A binder at this site on the UPF0235 protein KKY_3248 from Devosiaceae faces a mixed chemical surface: leucine and aromatic side chains, which favor burial, lie among threonines and backbone groups that need hydrogen bonds to water or a partner. Mutations in a nanobody (VHH) against this site were tried in succession, each on the best design so far, termed the parent sequence. All structures and binding effects described here were computed, and none was measured.

Target sequence: MTGPTFYTLLADGARVGLRVTPNADANRIEGARIRADGACLLAVRVCAPPDKGAANTAVIALLAKALSLPKSALTLASGQTSRTKVILVRGEPGPLFSALESLAAR

Starting nanobody sequence: QVQLQESGGGLVQAGGSLRLSCAASGRTSSTLIMGWFRQAPGKEREFVAAIVFFVDITKYVDSVKGRFTISRDNSKNTVYLEMNSLKPEDTAVYYCGASTTYTWGFYSRDSYDYWGQGTQVTVSS

Structure prediction before any mutation:
Amino acid sequence: MTGPTFYTLLADGARVGLRVTPNADANRIEGARIRADGACLLAVRVCAPPDKGAANTAVIALLAKALSLPKSALTLASGQTSRTKVILVRGEPGPLFSALESLAAR
Amino acid sequence: QVQLQESGGGLVQAGGSLRLSCAASGRTSSTLIMGWFRQAPGKEREFVAAIVFFVDITKYVDSVKGRFTISRDNSKNTVYLEMNSLKPEDTAVYYCGASTTYTWGFYSRDSYDYWGQGTQVTVSS
Repeated sequence: MTGPTFYTLLADGARVGLRVTPNADANRIEGARIRADGACLLAVRVCAPPDKGAANTAVIALLAKALSLPKSALTLASGQTSRTKVILVRGEPGPLFSALESLAAR
Repeated sequence: QVQLQESGGGLVQAGGSLRLSCAASGRTSSTLIMGWFRQAPGKEREFVAAIVFFVDITKYVDSVKGRFTISRDNSKNTVYLEMNSLKPEDTAVYYCGASTTYTWGFYSRDSYDYWGQGTQVTVSS
């Protein structure tokens, strides 16, 4: 819980920054990664190809499962065609904090 | 939309104690963190302590650990900084800040949305 994080909590949810690798060999959340510029993103791999929103759908499904939330609580806020994405997650900050910190530790 | 009012500053001899209060009013329901910063003459405003409202987490700059305690009252509208074993280098204007977001950067003044006017703490040798 110390150091840069890939998320920001608000009273009603979170903003989660992701670095997505499409066309991967598995759907997997790989933990927090710090880029050379100091930005921290959650590294995520999905089997789906990047085109026509398939990767975005796979990413939302994977993250929703990892957070134990319905997909409807997650919205892609930016990065529709980019490997760097921001997802908005609705939820209570306490449970979200615990779940997001667990993902960071991977 | 959030107003912060500090109180409790003053003049104290080295080794003494003070308790600062920060009363929050206005639309406080979205506040996730309150913190204390201090600014000595000729220096930048620096982080002292923070309390995170949705979990039992408090954080301190290393120079005050064991001497300062941040706490929150049951109404959740007032945060305190209990300062013990005060040293001349603790002399500063102490500011209360509030943030509507939680980020790793809560050590940074730029992460806080609202600020009080400050209260002077002077520690004489």

Residues are numbered sequentially along each chain, without an antibody numbering scheme.

## Mutant 1: Thr103Leu

Thr103, in the binder's CDR3, rested against Thr8 in a target strand. In silico, the affinity of Thr103Leu declined sharply relative to the parent sequence. No reliable binding geometry emerged; leucine may have been too bulky or too nonpolar beside the threonine.

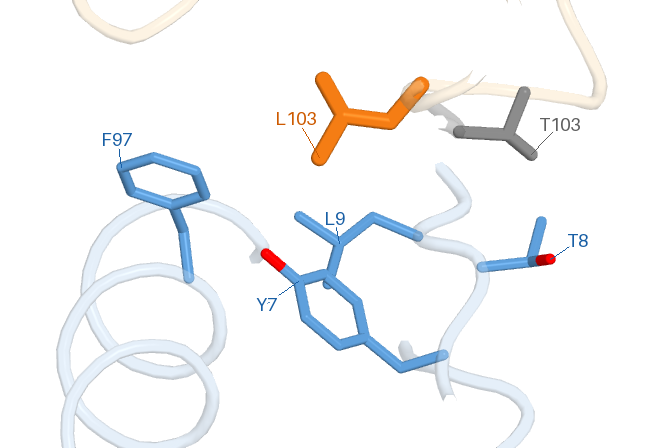
Thr103Leu overlaid on the parent pose, with the old side chain in gray, the new one in orange, and target Tyr7, Thr8, Leu9 and Phe97 in blue. Each close-up shows one of several predicted models, with close polar atoms joined by dashes; the description keeps to bonds found in a majority of the models.

## Mutant 2: Leu32Ile

Leu32 in CDR1 lay against target Leu9, Leu10 and Ala11. Leu32Ile was predicted to be highly detrimental to binding. The mutant could not be placed with confidence. Because isoleucine is similarly hydrophobic but branches nearer the backbone, shape probably mattered here.

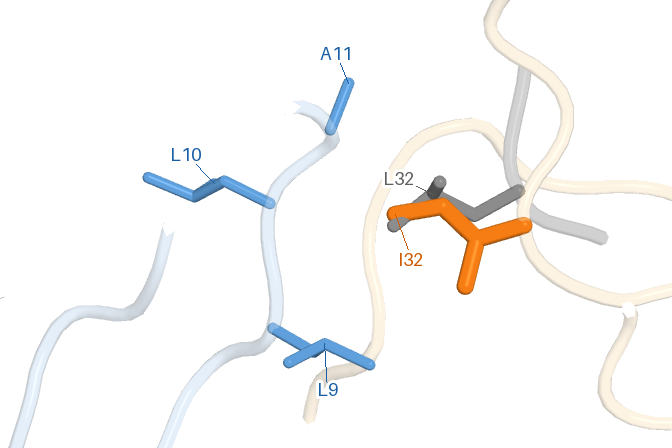
Leu32Ile with target Leu9, Leu10 and Ala11.

## Mutant 3: Trp104Val

Trp104 in CDR3 covered target Thr2, Gly3, Pro4 and Thr5. With Trp104Val, the modelled binder gripped the target far less well. Its position was unresolved, and valine was probably too small to replace the broad indole ring.

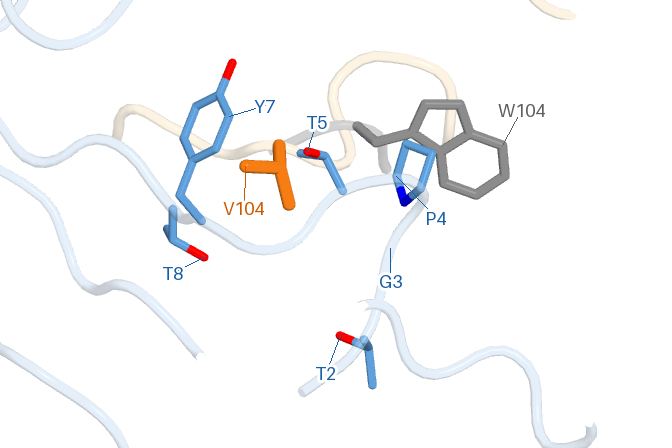
Trp104Val with target Thr2 through Thr5, Tyr7 and Thr8.

## Mutant 4: Ser29Arg+Thr103Ile

Ser29 in CDR1 grazed target Ala11, while binder Thr103 contacted target Thr8. With Ser29Arg+Thr103Ile included, the binder was expected to fall far short of the parent sequence. No dependable complex was obtained. Another nonpolar residue at position 103 may have been unfavorable, but the arginine could equally have been responsible.

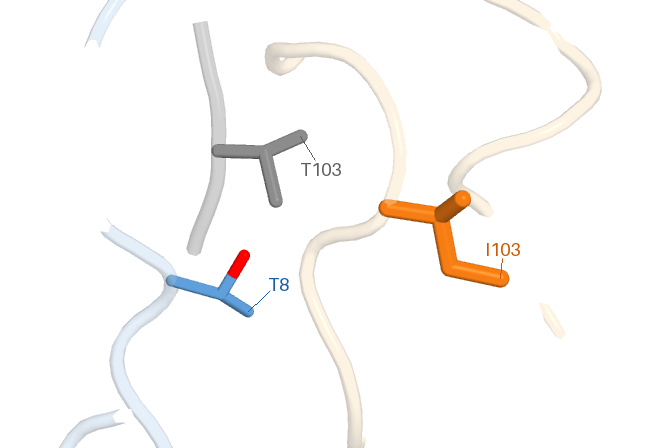
Thr103Ile overlaid on the parent pose beside target Thr8.

## Mutant 5: Phe54Tyr+Trp104Ile

Phe54 in CDR2 sat on a hydrophobic patch of target Leu9, Pro93 and Phe97, and binder Trp104 lay along the target's N-terminal loop. The computed outcome of Phe54Tyr+Trp104Ile was a large loss of engagement. The binding mode was uncertain, and the effects of adding a hydroxyl and removing the indole could not be separated.

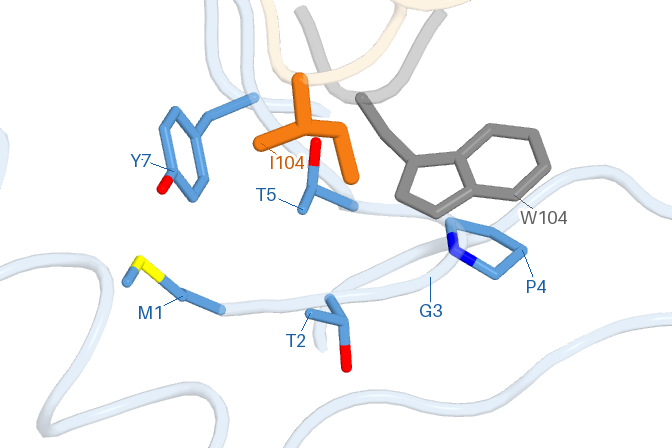
Trp104Ile overlaid on the parent pose with target Met1 through Thr5 and Tyr7.

## Mutant 6: Phe54Leu

The binder's Phe54 bridged the target's strand at Leu9 and its helix at Pro93 and Phe97. The predicted affinity of Phe54Leu dropped far below that of the parent sequence. No convincing pose was found, suggesting that a smaller aliphatic group could not stand in for the flat ring.

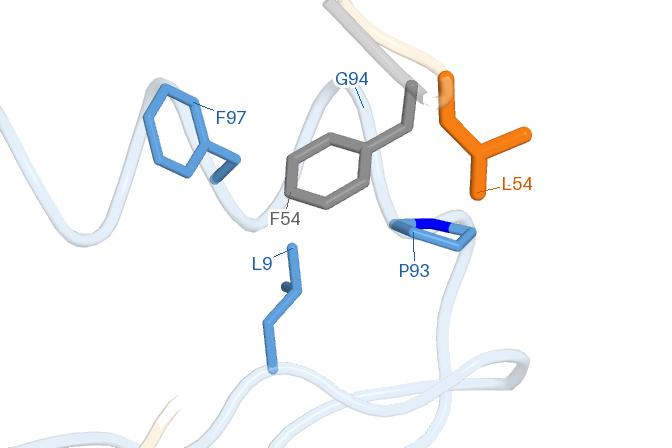
Phe54Leu with target Leu9, Pro93, Gly94 and Phe97.

## Mutant 7: Thr103Asn

Thr103Asn replaced the CDR3 threonine adjoining target Thr8. It was predicted to benefit binding and was carried forward. Asn103 only brushed target Tyr7 and Thr8, and binder Tyr102 lost its packing against target Tyr7. These contacts did not explain the gain, although a small polar amide may suit this position better than a hydrocarbon.

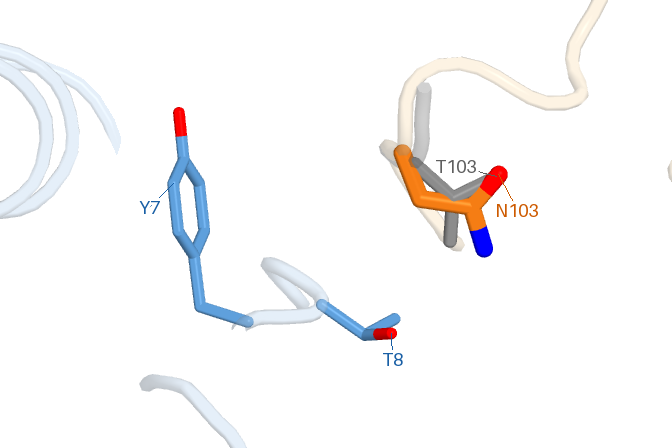
Thr103Asn with target Tyr7 and Thr8.

## Mutant 8: Leu32Ile+Thr101Arg

Binder Leu32 contacted target Leu9 through Ala11, and Thr101 in CDR3 met target Thr8 and Leu10. With Leu32Ile+Thr101Arg, the computed grip was much weaker. Neither new residue kept a stable contact, and binder Phe54 lost target Leu9 and Phe97. Leu32Ile had already been damaging alone, so the arginine's share was unclear.

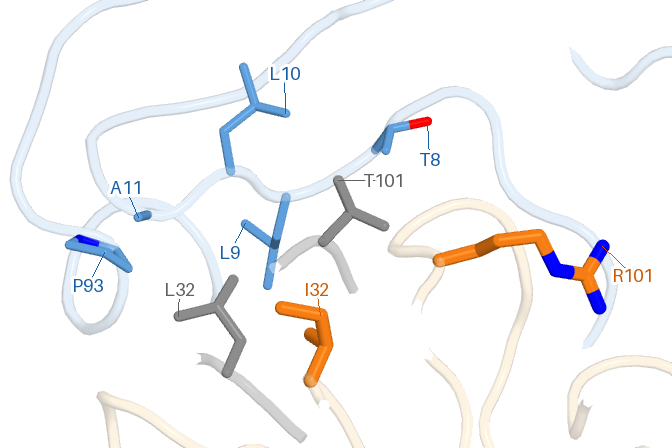
Leu32Ile+Thr101Arg with target Thr8 through Ala11 and Pro93.

## Mutant 9: Tyr102Asn

Tyr102 in CDR3 formed a backbone-to-backbone hydrogen bond with target Leu9 and packed against target Leu9 and Phe97. A binder carrying Tyr102Asn was expected to underperform the parent sequence by a wide margin. It had no well-defined pose, plausibly because a short polar side chain could not cover these hydrophobic residues.

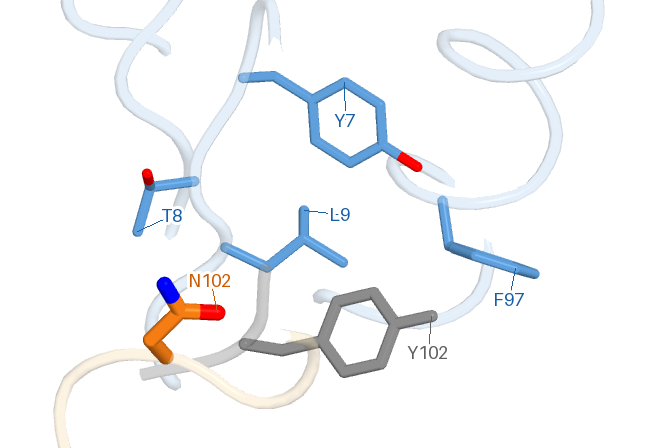
Tyr102Asn overlaid on the parent pose with target Tyr7, Thr8, Leu9 and Phe97.

## Mutant 10: Ile33Val+Gly105Met

Neither Ile33 in CDR1 nor Gly105 in CDR3 touched the target consistently. The predicted outcome of Ile33Val+Gly105Met was improved engagement, and both mutations entered the parent sequence. The new residues also lacked persistent contacts, but binder Asn103 gained a hydrogen bond to target Thr8. An indirect effect on loop conformation was plausible, though attributable to neither mutation individually.

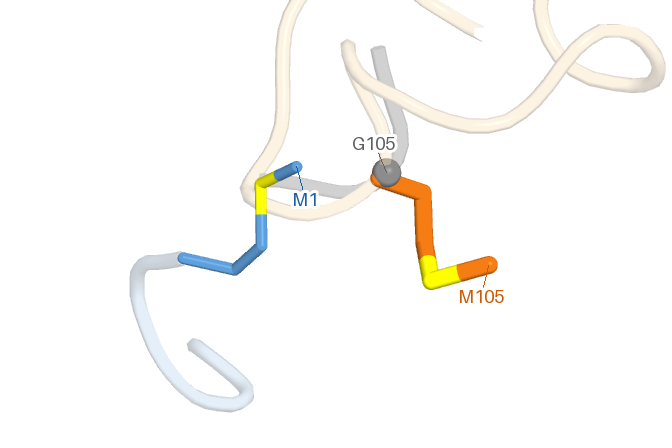
Gly105Met with target Met1.

## Mutant 11: Tyr102Ser

Binder Tyr102 still lay on target Leu9 and Phe97, bonded to the backbone of the former. In silico, affinity fell steeply with Tyr102Ser. Ser102 made no lasting contact and the binder shifted: its Leu32 left target Leu9 through Ala11, its Phe54 picked up target Leu10 and Ala11, and its Val55 reached target Leu9. The ring had probably helped hold the backbone pairing in register.

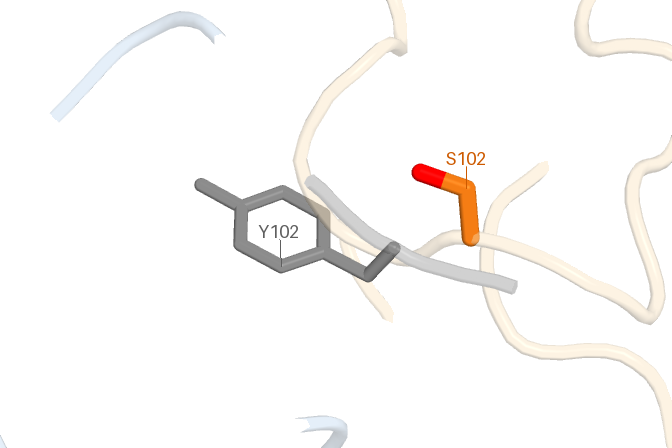
Tyr102Ser, with the parent binder overlaid on the new pose and no target residue near enough to draw.

## Mutant 12: Ile57Tyr

Ile57 in CDR2 leaned on target Phe97. Ile57Tyr was predicted to be strongly detrimental. Tyr57 merely skimmed target Met1, while binder Phe106 and Tyr107 lost their contacts with target Thr2 and Met1, respectively. The larger side chain may not have fitted beside the helix.

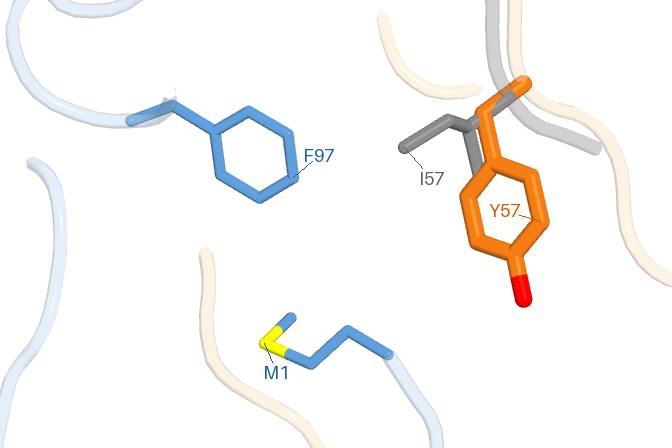
Ile57Tyr with target Met1 and Phe97.

## Mutant 13: Phe54Leu

Phe54Leu recurred in the updated parent sequence, where the ring contacted target Leu9, Pro93, Gly94 and Phe97. The modelled binder held the target far more weakly. Again it could not be positioned reliably, suggesting that the intervening mutations had not relieved the dependence on this ring.

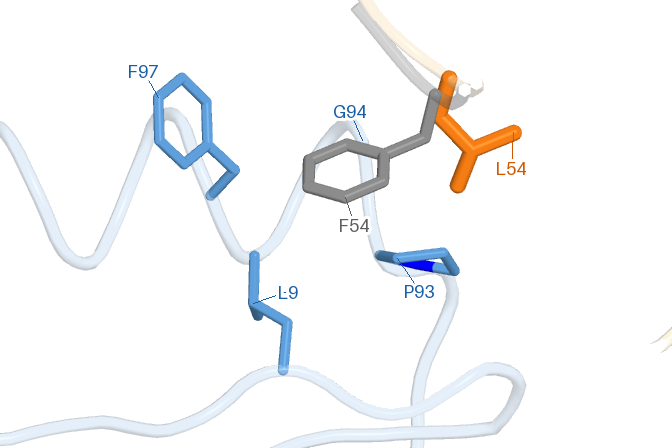
Phe54Leu overlaid on the parent pose with target Leu9, Pro93, Gly94 and Phe97.

## Mutant 14: Phe54Val

Phe54Val shortened the same CDR2 side chain, which spanned target Leu9, Pro93, Gly94 and Phe97. This mutant was expected to underperform the parent sequence. Val54 retained only target Pro93, probably for lack of reach. Size alone did not explain why the loss was milder than with leucine.

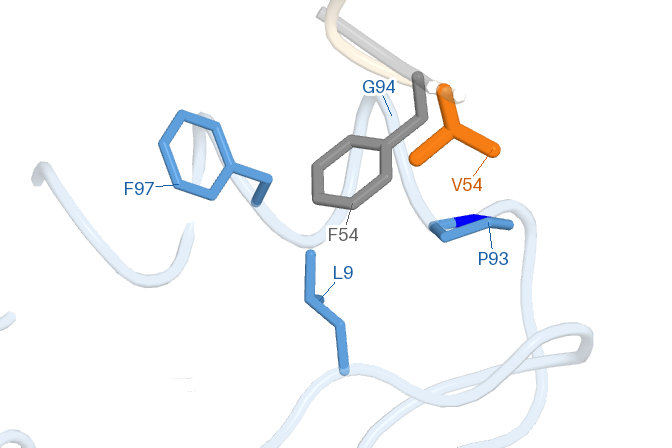
Phe54Val with target Leu9, Pro93, Gly94 and Phe97.

## Mutant 15: Tyr102Phe

Tyr102Phe removed the hydroxyl from the CDR3 ring lying on target Leu9 and Phe97. The computed result was an improvement in binding, and the mutation was retained. Phe102 preserved both contacts and the backbone hydrogen bond. Binder Trp104 gained hydrogen bonds to target Tyr7 and Glu101 and packing against target Phe97, while leaving target Gly3. Binder Asn103 lost its hydrogen bond to target Thr8, and binder Phe106 lost contact with target Thr2. Removing the hydroxyl may have let the tryptophan settle against the helix.

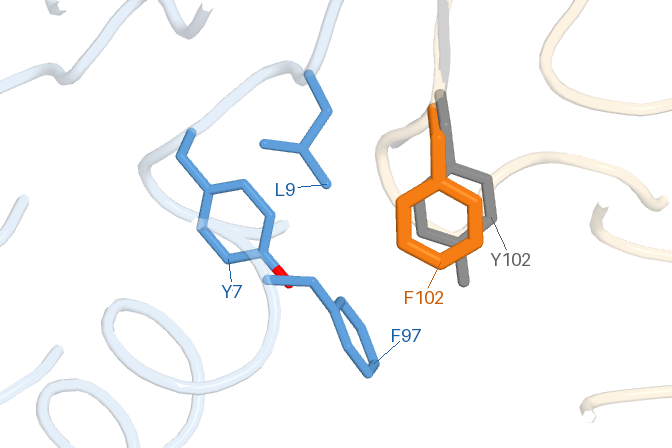
Tyr102Phe with target Tyr7, Leu9 and Phe97.

## Mutant 16: Ser30Thr+Phe54Tyr

Ser30 in CDR1 lightly touched target Ala11, and binder Phe54 covered target Leu9, Pro93 and Phe97. The predicted affinity of Ser30Thr+Phe54Tyr declined greatly. Thr30 kept the glancing contact, but Tyr54 held only target Pro93, and binder Leu32 lost target Ala11. A hydroxyl on the nonpolar patch was a likely cause, although Phe54Tyr was never tested alone.

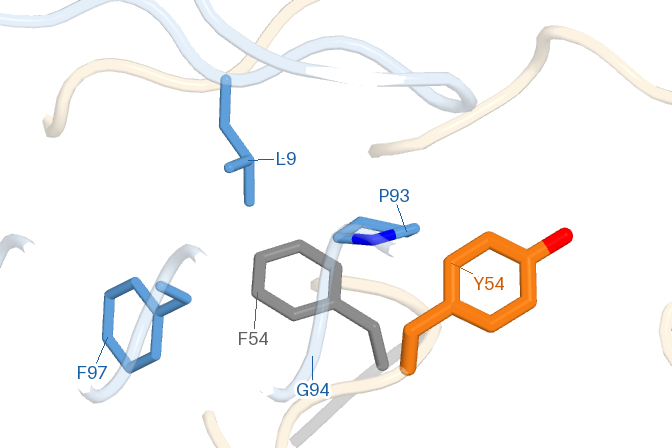
Phe54Tyr with target Leu9, Pro93, Gly94 and Phe97.

## Final design and site preferences

The best design carried Ile33Val+Tyr102Phe+Thr103Asn+Gly105Met. It was predicted to bind far better than the starting nanobody, with a confidently modelled interface.

Final sequence: QVQLQESGGGLVQAGGSLRLSCAASGRTSSTLVMGWFRQAPGKEREFVAAIVFFVDITKYVDSVKGRFTISRDNSKNTVYLEMNSLKPEDTAVYYCGASTTFNWMFYSRDSYDYWGQGTQVTVSS

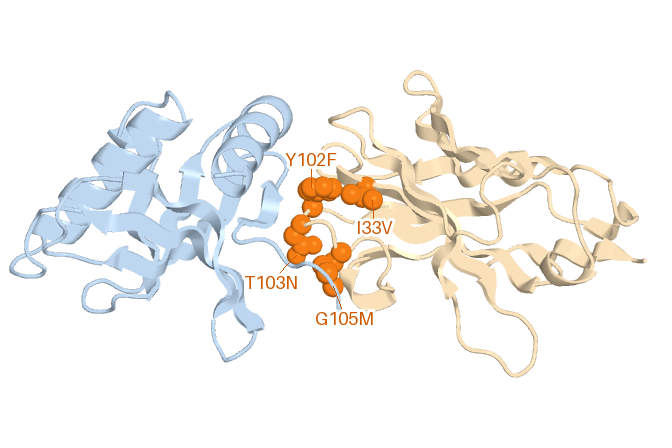
The final complex, with the target in pale blue, the binder in pale orange and the side chains that differ from the start as orange spheres.

The predictions favored a binder that covers target Leu9 and Phe97 with phenylalanines at positions 54 and 102, the latter also pairing with the target backbone. Binder Val55 and Ile57 completed the packing around target Phe97, while binder Leu32 and Thr101 lined the strand. Position 103 favored a small polar residue, with asparagine the best tested, and position 104 favored tryptophan, which offered both a broad surface and hydrogen bonding. Binder Val33 and Met105 were favorable when introduced together, apparently indirectly.

The predictions argued against smaller nonaromatic residues at binder positions 54, 102 and 104, isoleucine at 32, tyrosine at 57 and leucine at 103. Tyrosine at 54, arginine at 29 or 101 and isoleucine at 103 appeared only in unfavorable double mutants, so the case against them was less certain.